# A minibinder against a bacterial DUF309 protein

The target is a bacterial protein containing a DUF309 domain.

Target sequence: MSVQPPFDPAAAHRWFSGDFFNRVWEYLEKNDRSCEDSEKMLSLAHASLAHWRLREDATPQNFSIGYWQVSRVYAVLGMAELAHRYGVLSLHAAENEPPFYRAYAHEAIARAAQVGGDDATRMEHLEKARALLDEIEDDEERALLEPDLSELAS

Starting binder, 68 residues: MIKLKDMTLEEFNKANKIYQEADYKGVNLDEDISDDLSDEEKKILKVIIKFKPFSYLLYRYVERKENK

Folding the sequences together gives this model.
């Protein structure tokens, strides 16, 4: 029989899944990340995802965005193959979800391809993301997505 | 109704803290929005709930807007 922790593990998973996700963005926006910053960022992204996996209320939309963030982390670290892997995982999670999530998964795959110098794959997935953008009715969702797609156009 | 474009960063951070605390406690905010909140705070909270749990995408948009 294991010892019970002095806190509620379920509440901790609910807190840290979101908290660590948000902390990753402090590192993603740094222009001069040290090697230690990069390791912290990667650790936080995977830890956030682990907490999502341990939440009983996690949804496919949660995983689509969690995988998308891990993909973005690998992309900024120059690791194109891992960035691609997590972009594909994001797309699988978004398979039956609204166009916003599917478009962001294609954005992740296109960004991984950009890092790897694969212009054909970048353009293919950028086109798919833009087609899904056209299906999005919500102006706020469009406003979040459009700048990210514009970054990938050249 | 309030849009992301009308939200200040201060308003976002206050409402996001309330969301995170409710999520931690397992409280369903769809039905239990507190009467202690101003009408403006309630509107902002509804936007955050709409995009749960990925408040950073909202933060990024609000931050970019304020930096223009």
């Amino acid at each position: 029989m294991s010892v019970q922790p002095p806190f509620d593990p379920a509440a901790a998973h609910r807190w840290f899944s979101g908290d660590f996700f948000n902390r990753v963005w402090e590192y993603l926006e740094k222009n001069d990340r040290s090697c230690e910053d990069s390791e912290k960022m990667l650790s936080l992204a995977h830890a956030s995802l682990a907490h999502w996996r341990l939440r009983e209320d996690a949804t496919p939309q949660n995983f689509s965005i969690g995988y998308w963030q891990v993909s973005r982390v690998y992309a900024v670290l120059g690791m194109a193959e891992l960035a691609h892997r997590y972009g594909v995982l994001s797309l699988h999670a978004a398979e039956n979800e609204p166009p916003f999530y599917r478009a962001y998964a294609h954005e992740a795959i296109a960004r991984a391809a950009q890092v790897g110098g694969d212009d054909a794959t970048r353009m293919e997935h950028l086109e798919k993301a833009r087609a899904l953008l056209d299906e999005i009715e919500d102006d706020e969702e469009r406003a979040l997505l459009e700048p990210d797609l514009s970054e990938l156009a050249s | 109704m309030i849009k992301l474009k009308d939200m200040t960063l201060e308003e976002f951070n206050k409402a996001n803290k309330i969301y995170q605390e409710a999520d931690y406690k397992g409280v369903n905010l769809d039905e239990d929005i507190s009467d202690d909140l101003s009408d403006e705070e309630k509107k902002i909270l509804k936007v955050i709930i709409k995009f749960k749990p990925f408040s950073y995408l909202l933060y990024r948009y609000v931050e970019r807007k304020e930096n223009k």

The site is mostly helical. It includes a stretch from R14 to N22, a hydrophobic surface formed by F21, W25, I65, W68, F100, Y104 and L144, and acidic residues between D138 and E151. All structures and binding effects here are model predictions, and experiments might show something different.

The starting design has no reliable pose on the target. It is the first running best, and each candidate is made from the running best and compared with it.

## Helix 3 and the loop before it

The first candidate, D23Q with Y56W, is predicted to be about as good a binder as the running best. These substitutions remove a charge from binder helix 1 and enlarge a ring on helix 3. Neither design docks convincingly, so there are no contacts to interpret, and the start is retained.

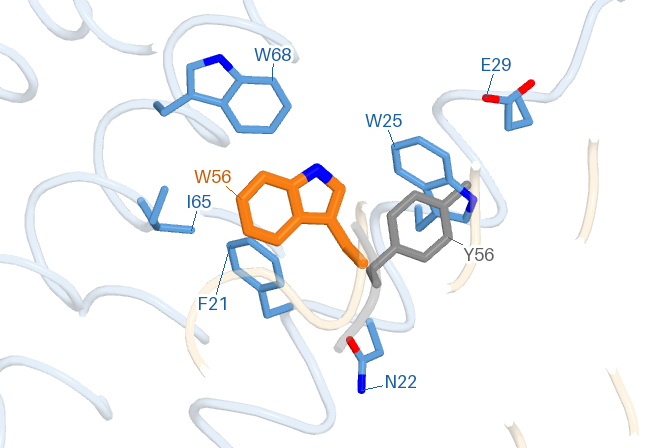
Y56W is shown with the old side chain gray, the new one orange, and target residues including F21, W25 and W68 blue. Throughout, dashed lines are the polar contacts of just the one model drawn; the discussion ignores those that don't recur across predictions.

The P53F and Y61L candidate is modelled to bind less strongly than the running best. The binder's loop gains an aromatic ring and helix 3 loses one, but with the pose still undefined the cause is unclear.

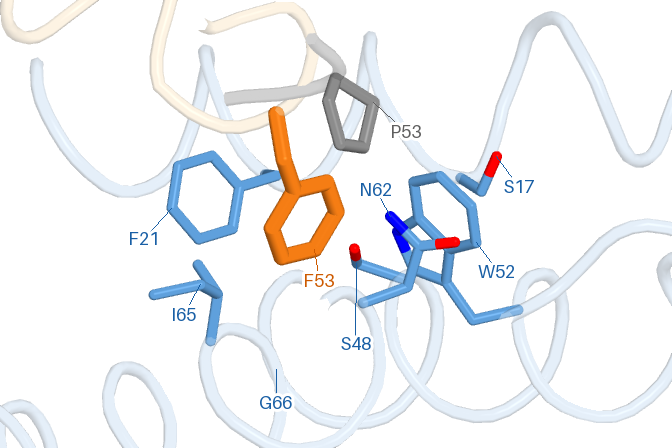
P53F is shown with target F21, W52, N62 and I65.

With K52R, P53G and L57P, the binder is expected to bind far more tightly. A credible pose now appears. P57, on binder helix 3, rests against target Y104 and L144. In the binder's loop, R52 grazes target Q61, N62, I65 and Y101, while G53 just reaches target F21.

Glycine permits backbone angles that proline forbids, and proline is often comfortable near the start of a helix, so the pair may reshape this turn to fit the hydrophobic surface. No single substitution can take the credit, and all three pass into the new running best.

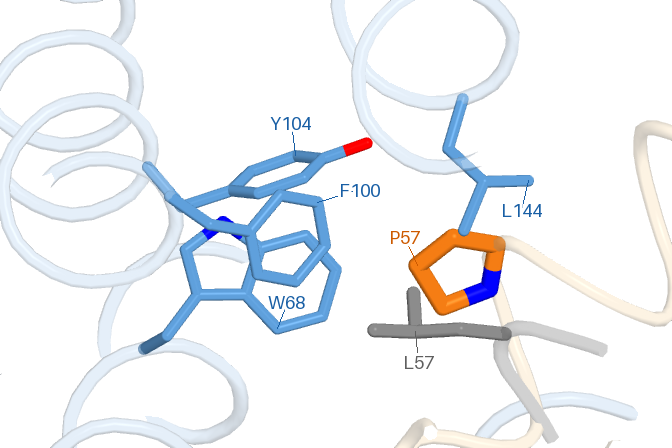
L57P is shown with target W68, F100, Y104 and L144.

The K3R and Y56E candidate is predicted to lose affinity. Binder K3 only brushed target E140, whereas R3 forms salt bridges with D139 and E140. On helix 3, however, Y56 lay against target W25, L28, E29 and W68 and hydrogen-bonded to E29, and glutamate keeps only the W25 contact. Binder L4, F12 and F54 also lose their packing against target L144, W25 and W68, respectively. The new salt bridges apparently cannot pay for the lost packing.

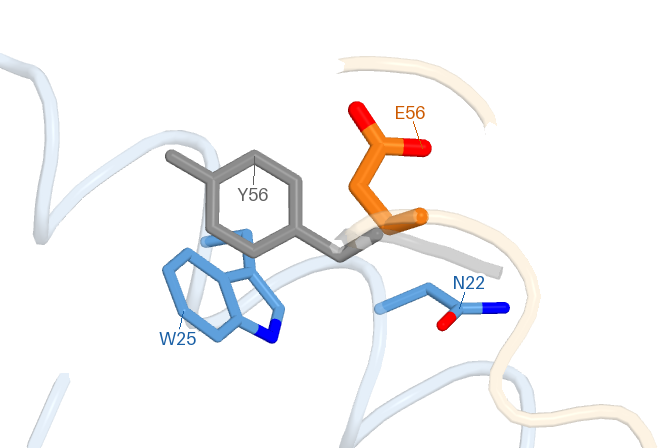
Y56E is shown with target N22 and W25, the old binder superposed on the new pose.

## The contacts of helices 1 and 2

With F51V and R52Y in place, predicted engagement of the target is far worse than for the running best. F51, on binder helix 2, sat against target F100, E140, E141 and L144, and the candidate has no dependable pose. Valine probably cannot cover the same surface, although tyrosine in the adjoining loop may also contribute.

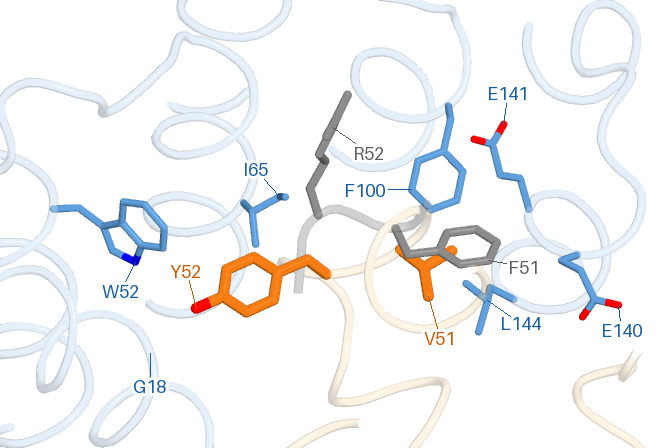
F51V and R52Y are shown with target I65, F100, E141 and L144.

The Q20Y and D23Y candidate is computed to be a far worse binder. On binder helix 1, Q20 lay against target W15 and D19, hydrogen-bonding to the latter. Binder D23 made a backbone hydrogen bond with target R14 and a salt bridge with R55.

Now Y20 meets target N22 instead, while Y23 rests on target G18 and hydrogen-bonds to the backbone of R14, W15 and G18. Binder F54 gains target Y101, but binder L4, F12 and Y24 lose their packing on target L144, W25 and A11. The two rings seem to find room by shifting the binder, at the expense of contacts elsewhere.

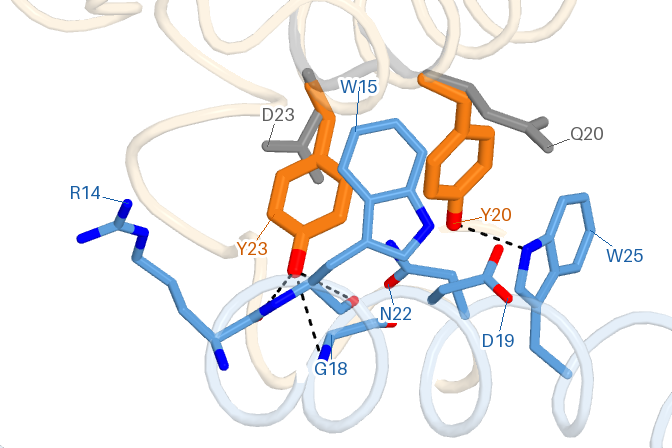
Q20Y and D23Y are shown with target R14, W15, G18 and N22, the old binder superposed on the new pose.

## The surface around target I65 and W68

The R52A and Y56V candidate is modelled to bind far less strongly, and cannot be placed with confidence. Alanine lacks the reach of the binder's loop arginine, and valine offers neither the ring that met target W25 and W68 nor the hydroxyl suited to E29. This is consistent with a need for tyrosine at binder position 56, without isolating it.

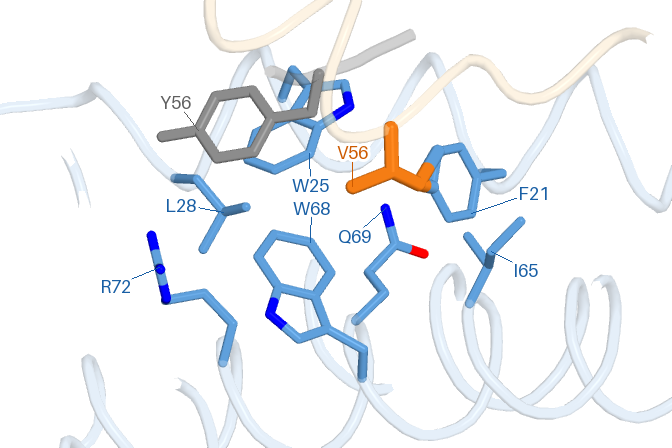
Y56V is shown with target W25, L28, I65 and W68.

With K3Y, R52S and R60K, the binder is expected to bind far less tightly, again without a settled pose. R60, on binder helix 3, formed a salt bridge with target D148 despite lying near the positive R72. Lysine keeps the charge but changes its reach and hydrogen-bonding geometry. Binder K3 and R52 made only glancing contacts, so the interface does not readily explain so large a loss.

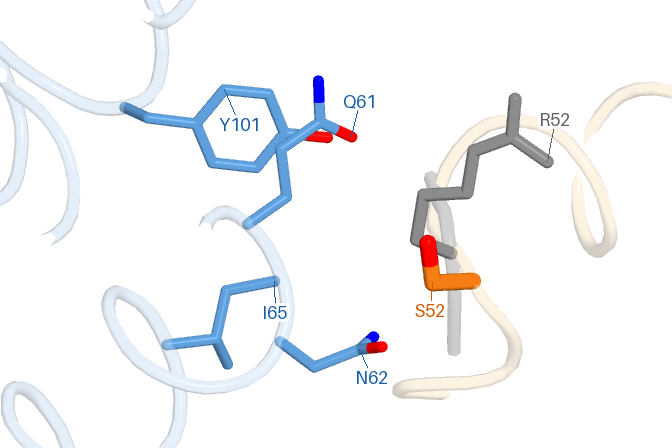
R52S is shown with target Q61, N62, I65 and Y101.

## Along the target helix from R14 to E29

The Q20I and D23Q candidate is predicted to gain a great deal of affinity. Binder I20 gives up the hydrogen bond to target D19 but packs against W15, D19 and now G18. A glycine leaves a helix surface exposed, and a compact hydrophobic side chain plausibly covers it better than either polar glutamine or bulky tyrosine.

Binder Q23 keeps the backbone hydrogen bond with target R14. It loses the salt bridge to target R55, but no longer holds a negative charge near target D57. Farther away, binder R52 gains a hydrogen bond to target Q61. D23Q brought no evident benefit alongside Y56W in the undocked starting design, and its share here is unknown. Both substitutions join the running best.

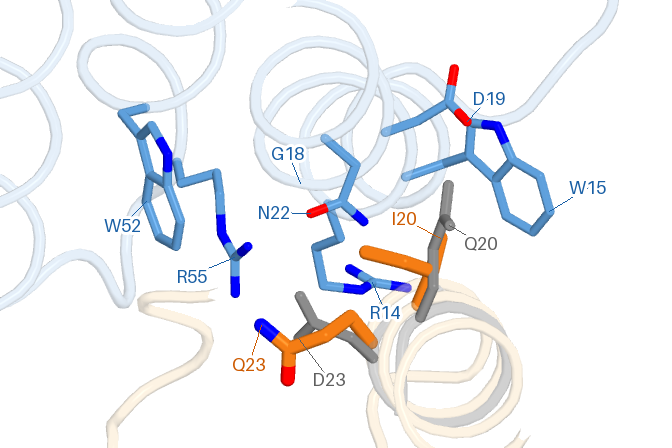
Q20I and D23Q are shown with target R14, W15, G18, D19 and R55.

With K3P, N16V and Y56W in place, the target is expected to be engaged far worse. Binder P3 skims target E140 as lysine did. V16, on binder helix 1, replaces a hydrogen bond to target N22 with simple packing, and binder W56 keeps the tyrosine's packing partners but loses its hydrogen bond to target E29. These polar interactions may be what is missed, though proline could also constrain the binder's N-terminal loop.

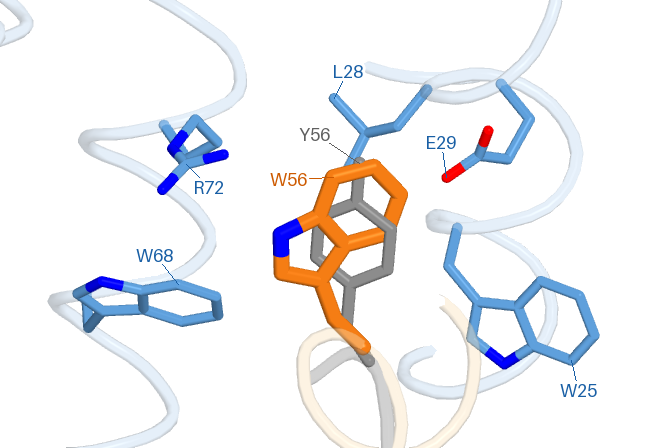
Y56W is shown with target W25, L28, E29 and W68.

The E21Y and R52Y candidate is predicted to be a far worse binder, with no trustworthy pose. Binder E21 lay against target W15, and binder R52 hydrogen-bonded to target Q61. A rigid ring may be a poor stand-in for either flexible, charged side chain.

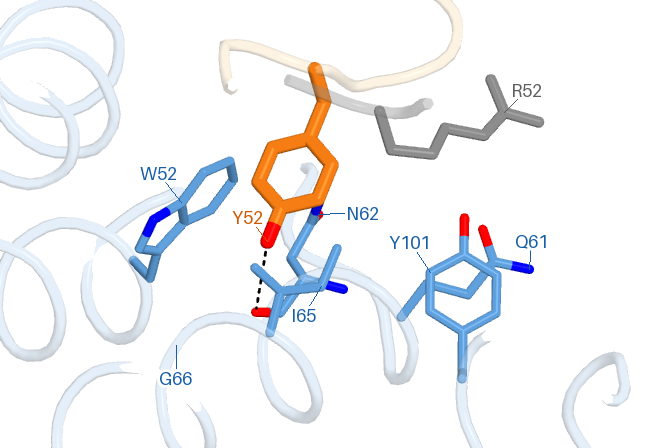
R52Y is shown with target Q61, N62, I65 and Y101.

## The surface around target F100 and L144

The L4A, E21D and F51R candidate is computed to bind far less strongly, and its placement is uncertain. Binder L4 and F51 both packed against target E140 and L144, and binder E21 against W15. Arginine might look like a partner for target E140 and E141, but it also brings charge toward F100 and L144, while alanine removes hydrophobic bulk from the same patch.

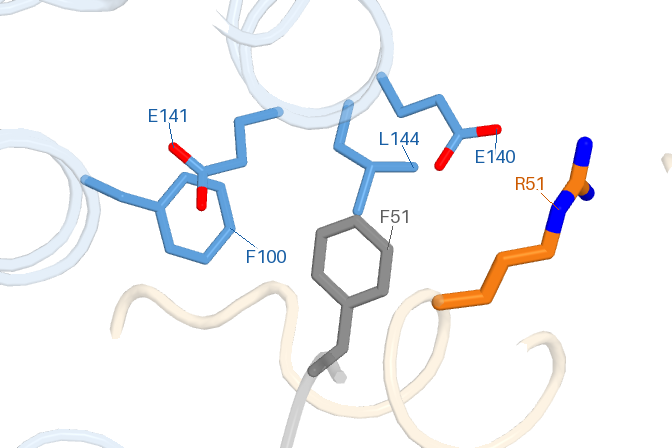
F51R is shown with target F100, E140, E141 and L144, superposed on the earlier pose.

With N16M, S55M and P57L, the binder is expected to bind far less tightly, and no clear pose emerges. Binder N16 and S55 both hydrogen-bonded to target N22, and S55 to W25 as well, a role methionine fills poorly. P57L also replaces the proline that met target Y104 and L144, possibly disturbing the turn into helix 3.

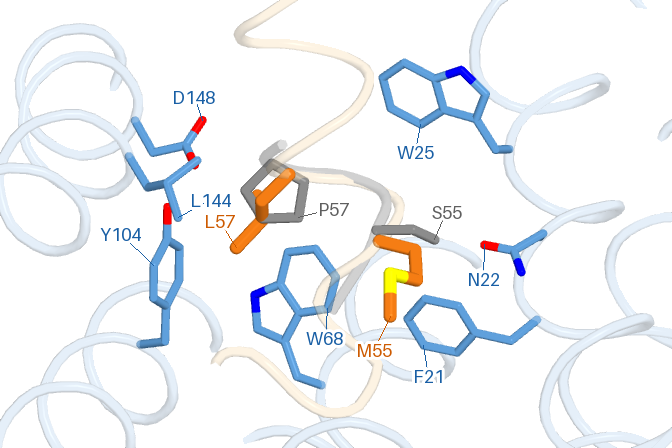
P57L and S55M are shown with target N22, W25, Y104 and L144.

The G26E, F51I and R60Y candidate is predicted to lose much of its affinity, along with a defined pose. Binder G26, in a loop, only skirted target R14. Isoleucine keeps binder position 51 hydrophobic but lacks the flat ring, and tyrosine cannot reproduce the salt bridges from R60 to target D148 and E151. Any of the three could contribute.

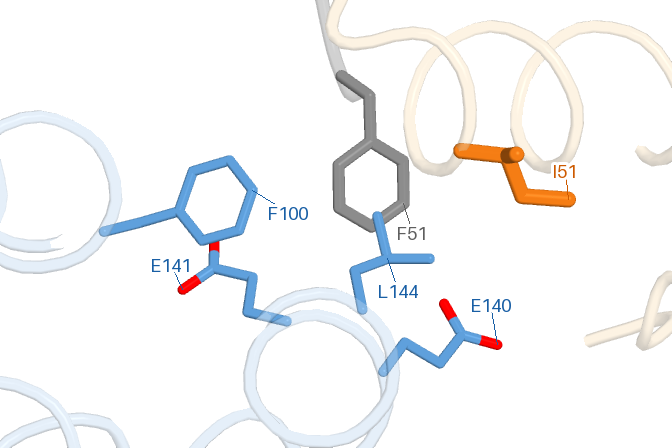
F51I is shown with target F100, E140, E141 and L144, superposed on the earlier pose.

## Where helix 2 meets the loop

With K50T, R52W and F54Y in place, modelled engagement is far worse, and the docking is unreliable. K50, on binder helix 2, formed salt bridges with target D138 and E140, while the loop's F54 nestled among target F21, I65, W68, F100 and Y104. The candidate removes two positive charges, including the arginine bonded to target Q61, and adds a hydroxyl that may be costly to bury.

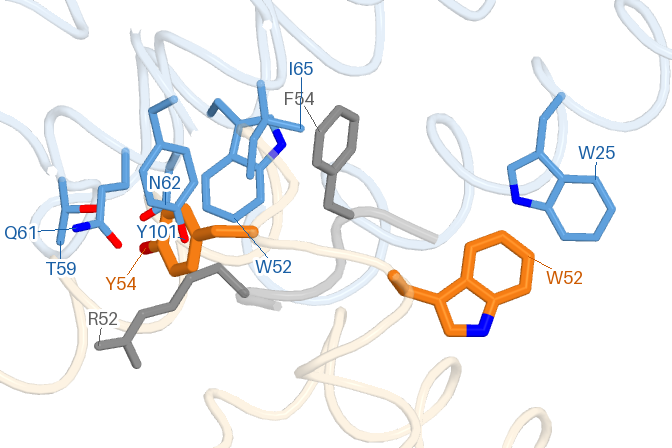
R52W and F54Y are shown with target W25, Q61, I65 and Y101, superposed on the earlier pose.

The K50A, R52Y and F54L candidate is predicted to be a far worse binder, also without a convincing pose. Leucine keeps binder position 54 nonpolar but may fit the aromatic pocket less well. Because binder K50 and R52 are again replaced, the ring's own contribution remains unresolved.

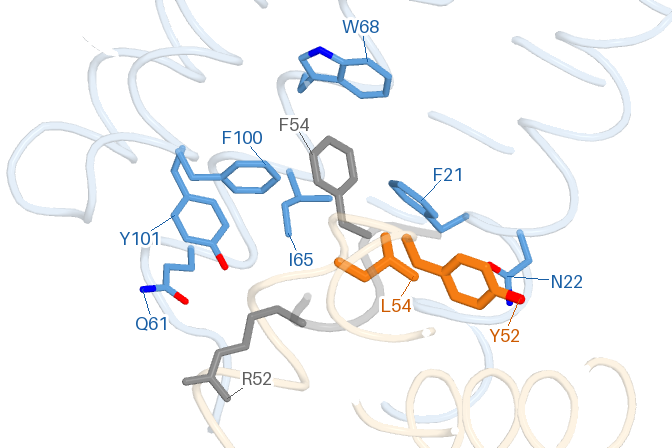
F54L and R52Y are shown with target F21, Q61, W68 and F100, superposed on the earlier pose.

The N16H and F51M candidate is computed to bind far less strongly, and its position on the target is uncertain. Histidine can hydrogen-bond and methionine is hydrophobic, so the result suggests that shape matters as well as chemical class, opposite target N22, against F100 and L144, or both.

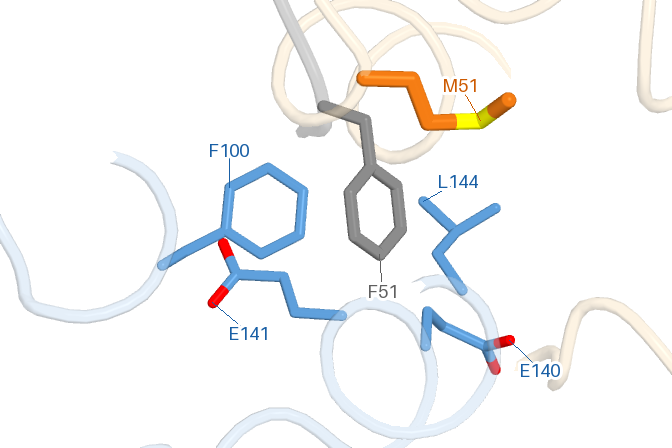
F51M is shown with target F100, E140, E141 and L144.

## The whole interface

The best design overall is the ninth candidate, carrying Q20I, D23Q, K52R, P53G and L57P. It has a confidently modelled interface and is predicted to bind far better than the start.

Final sequence: MIKLKDMTLEEFNKANKIYIEAQYKGVNLDEDISDDLSDEEKKILKVIIKFRGFSYPLYRYVERKENK

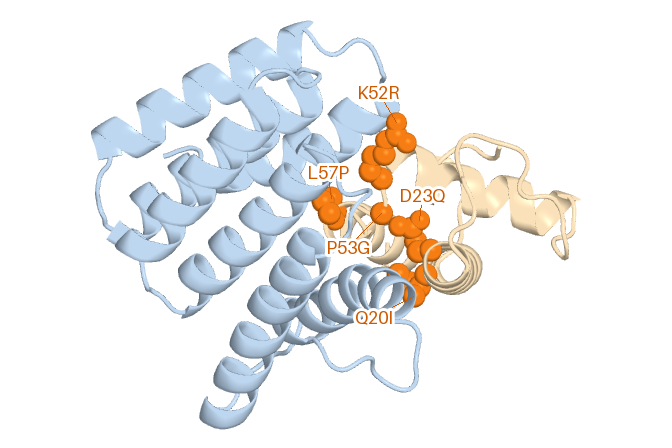
The final complex is shown with the target pale blue, the binder pale orange, and side chains that differ from the start as orange spheres.

Since substitutions always came in groups, the preferences at individual positions are inferences. The predictions favor a hydrophobic centre, with binder F51 against target F100 and L144, binder F54 in the aromatic pocket, and binder Y56 lying on target W25 and W68 while hydrogen-bonding to E29. Around these they favor R52, G53 and P57 in the binder's turn. Every candidate that replaces R52 loses its pose, modest though that residue's contacts are.

On helix 1, they favor a compact hydrophobe at position 20 paired with a neutral amide at 23. They also favor retaining the binder's small polar N16 and S55 opposite target N22, and its positive K50 and R60 opposite the target's acidic residues. They disfavor paired bulky rings at binder positions 20 and 23, trading hydrogen bonds for hydrophobic bulk, adding salt bridges at the cost of central packing, and even conservative-looking replacements of the binder's central aromatics.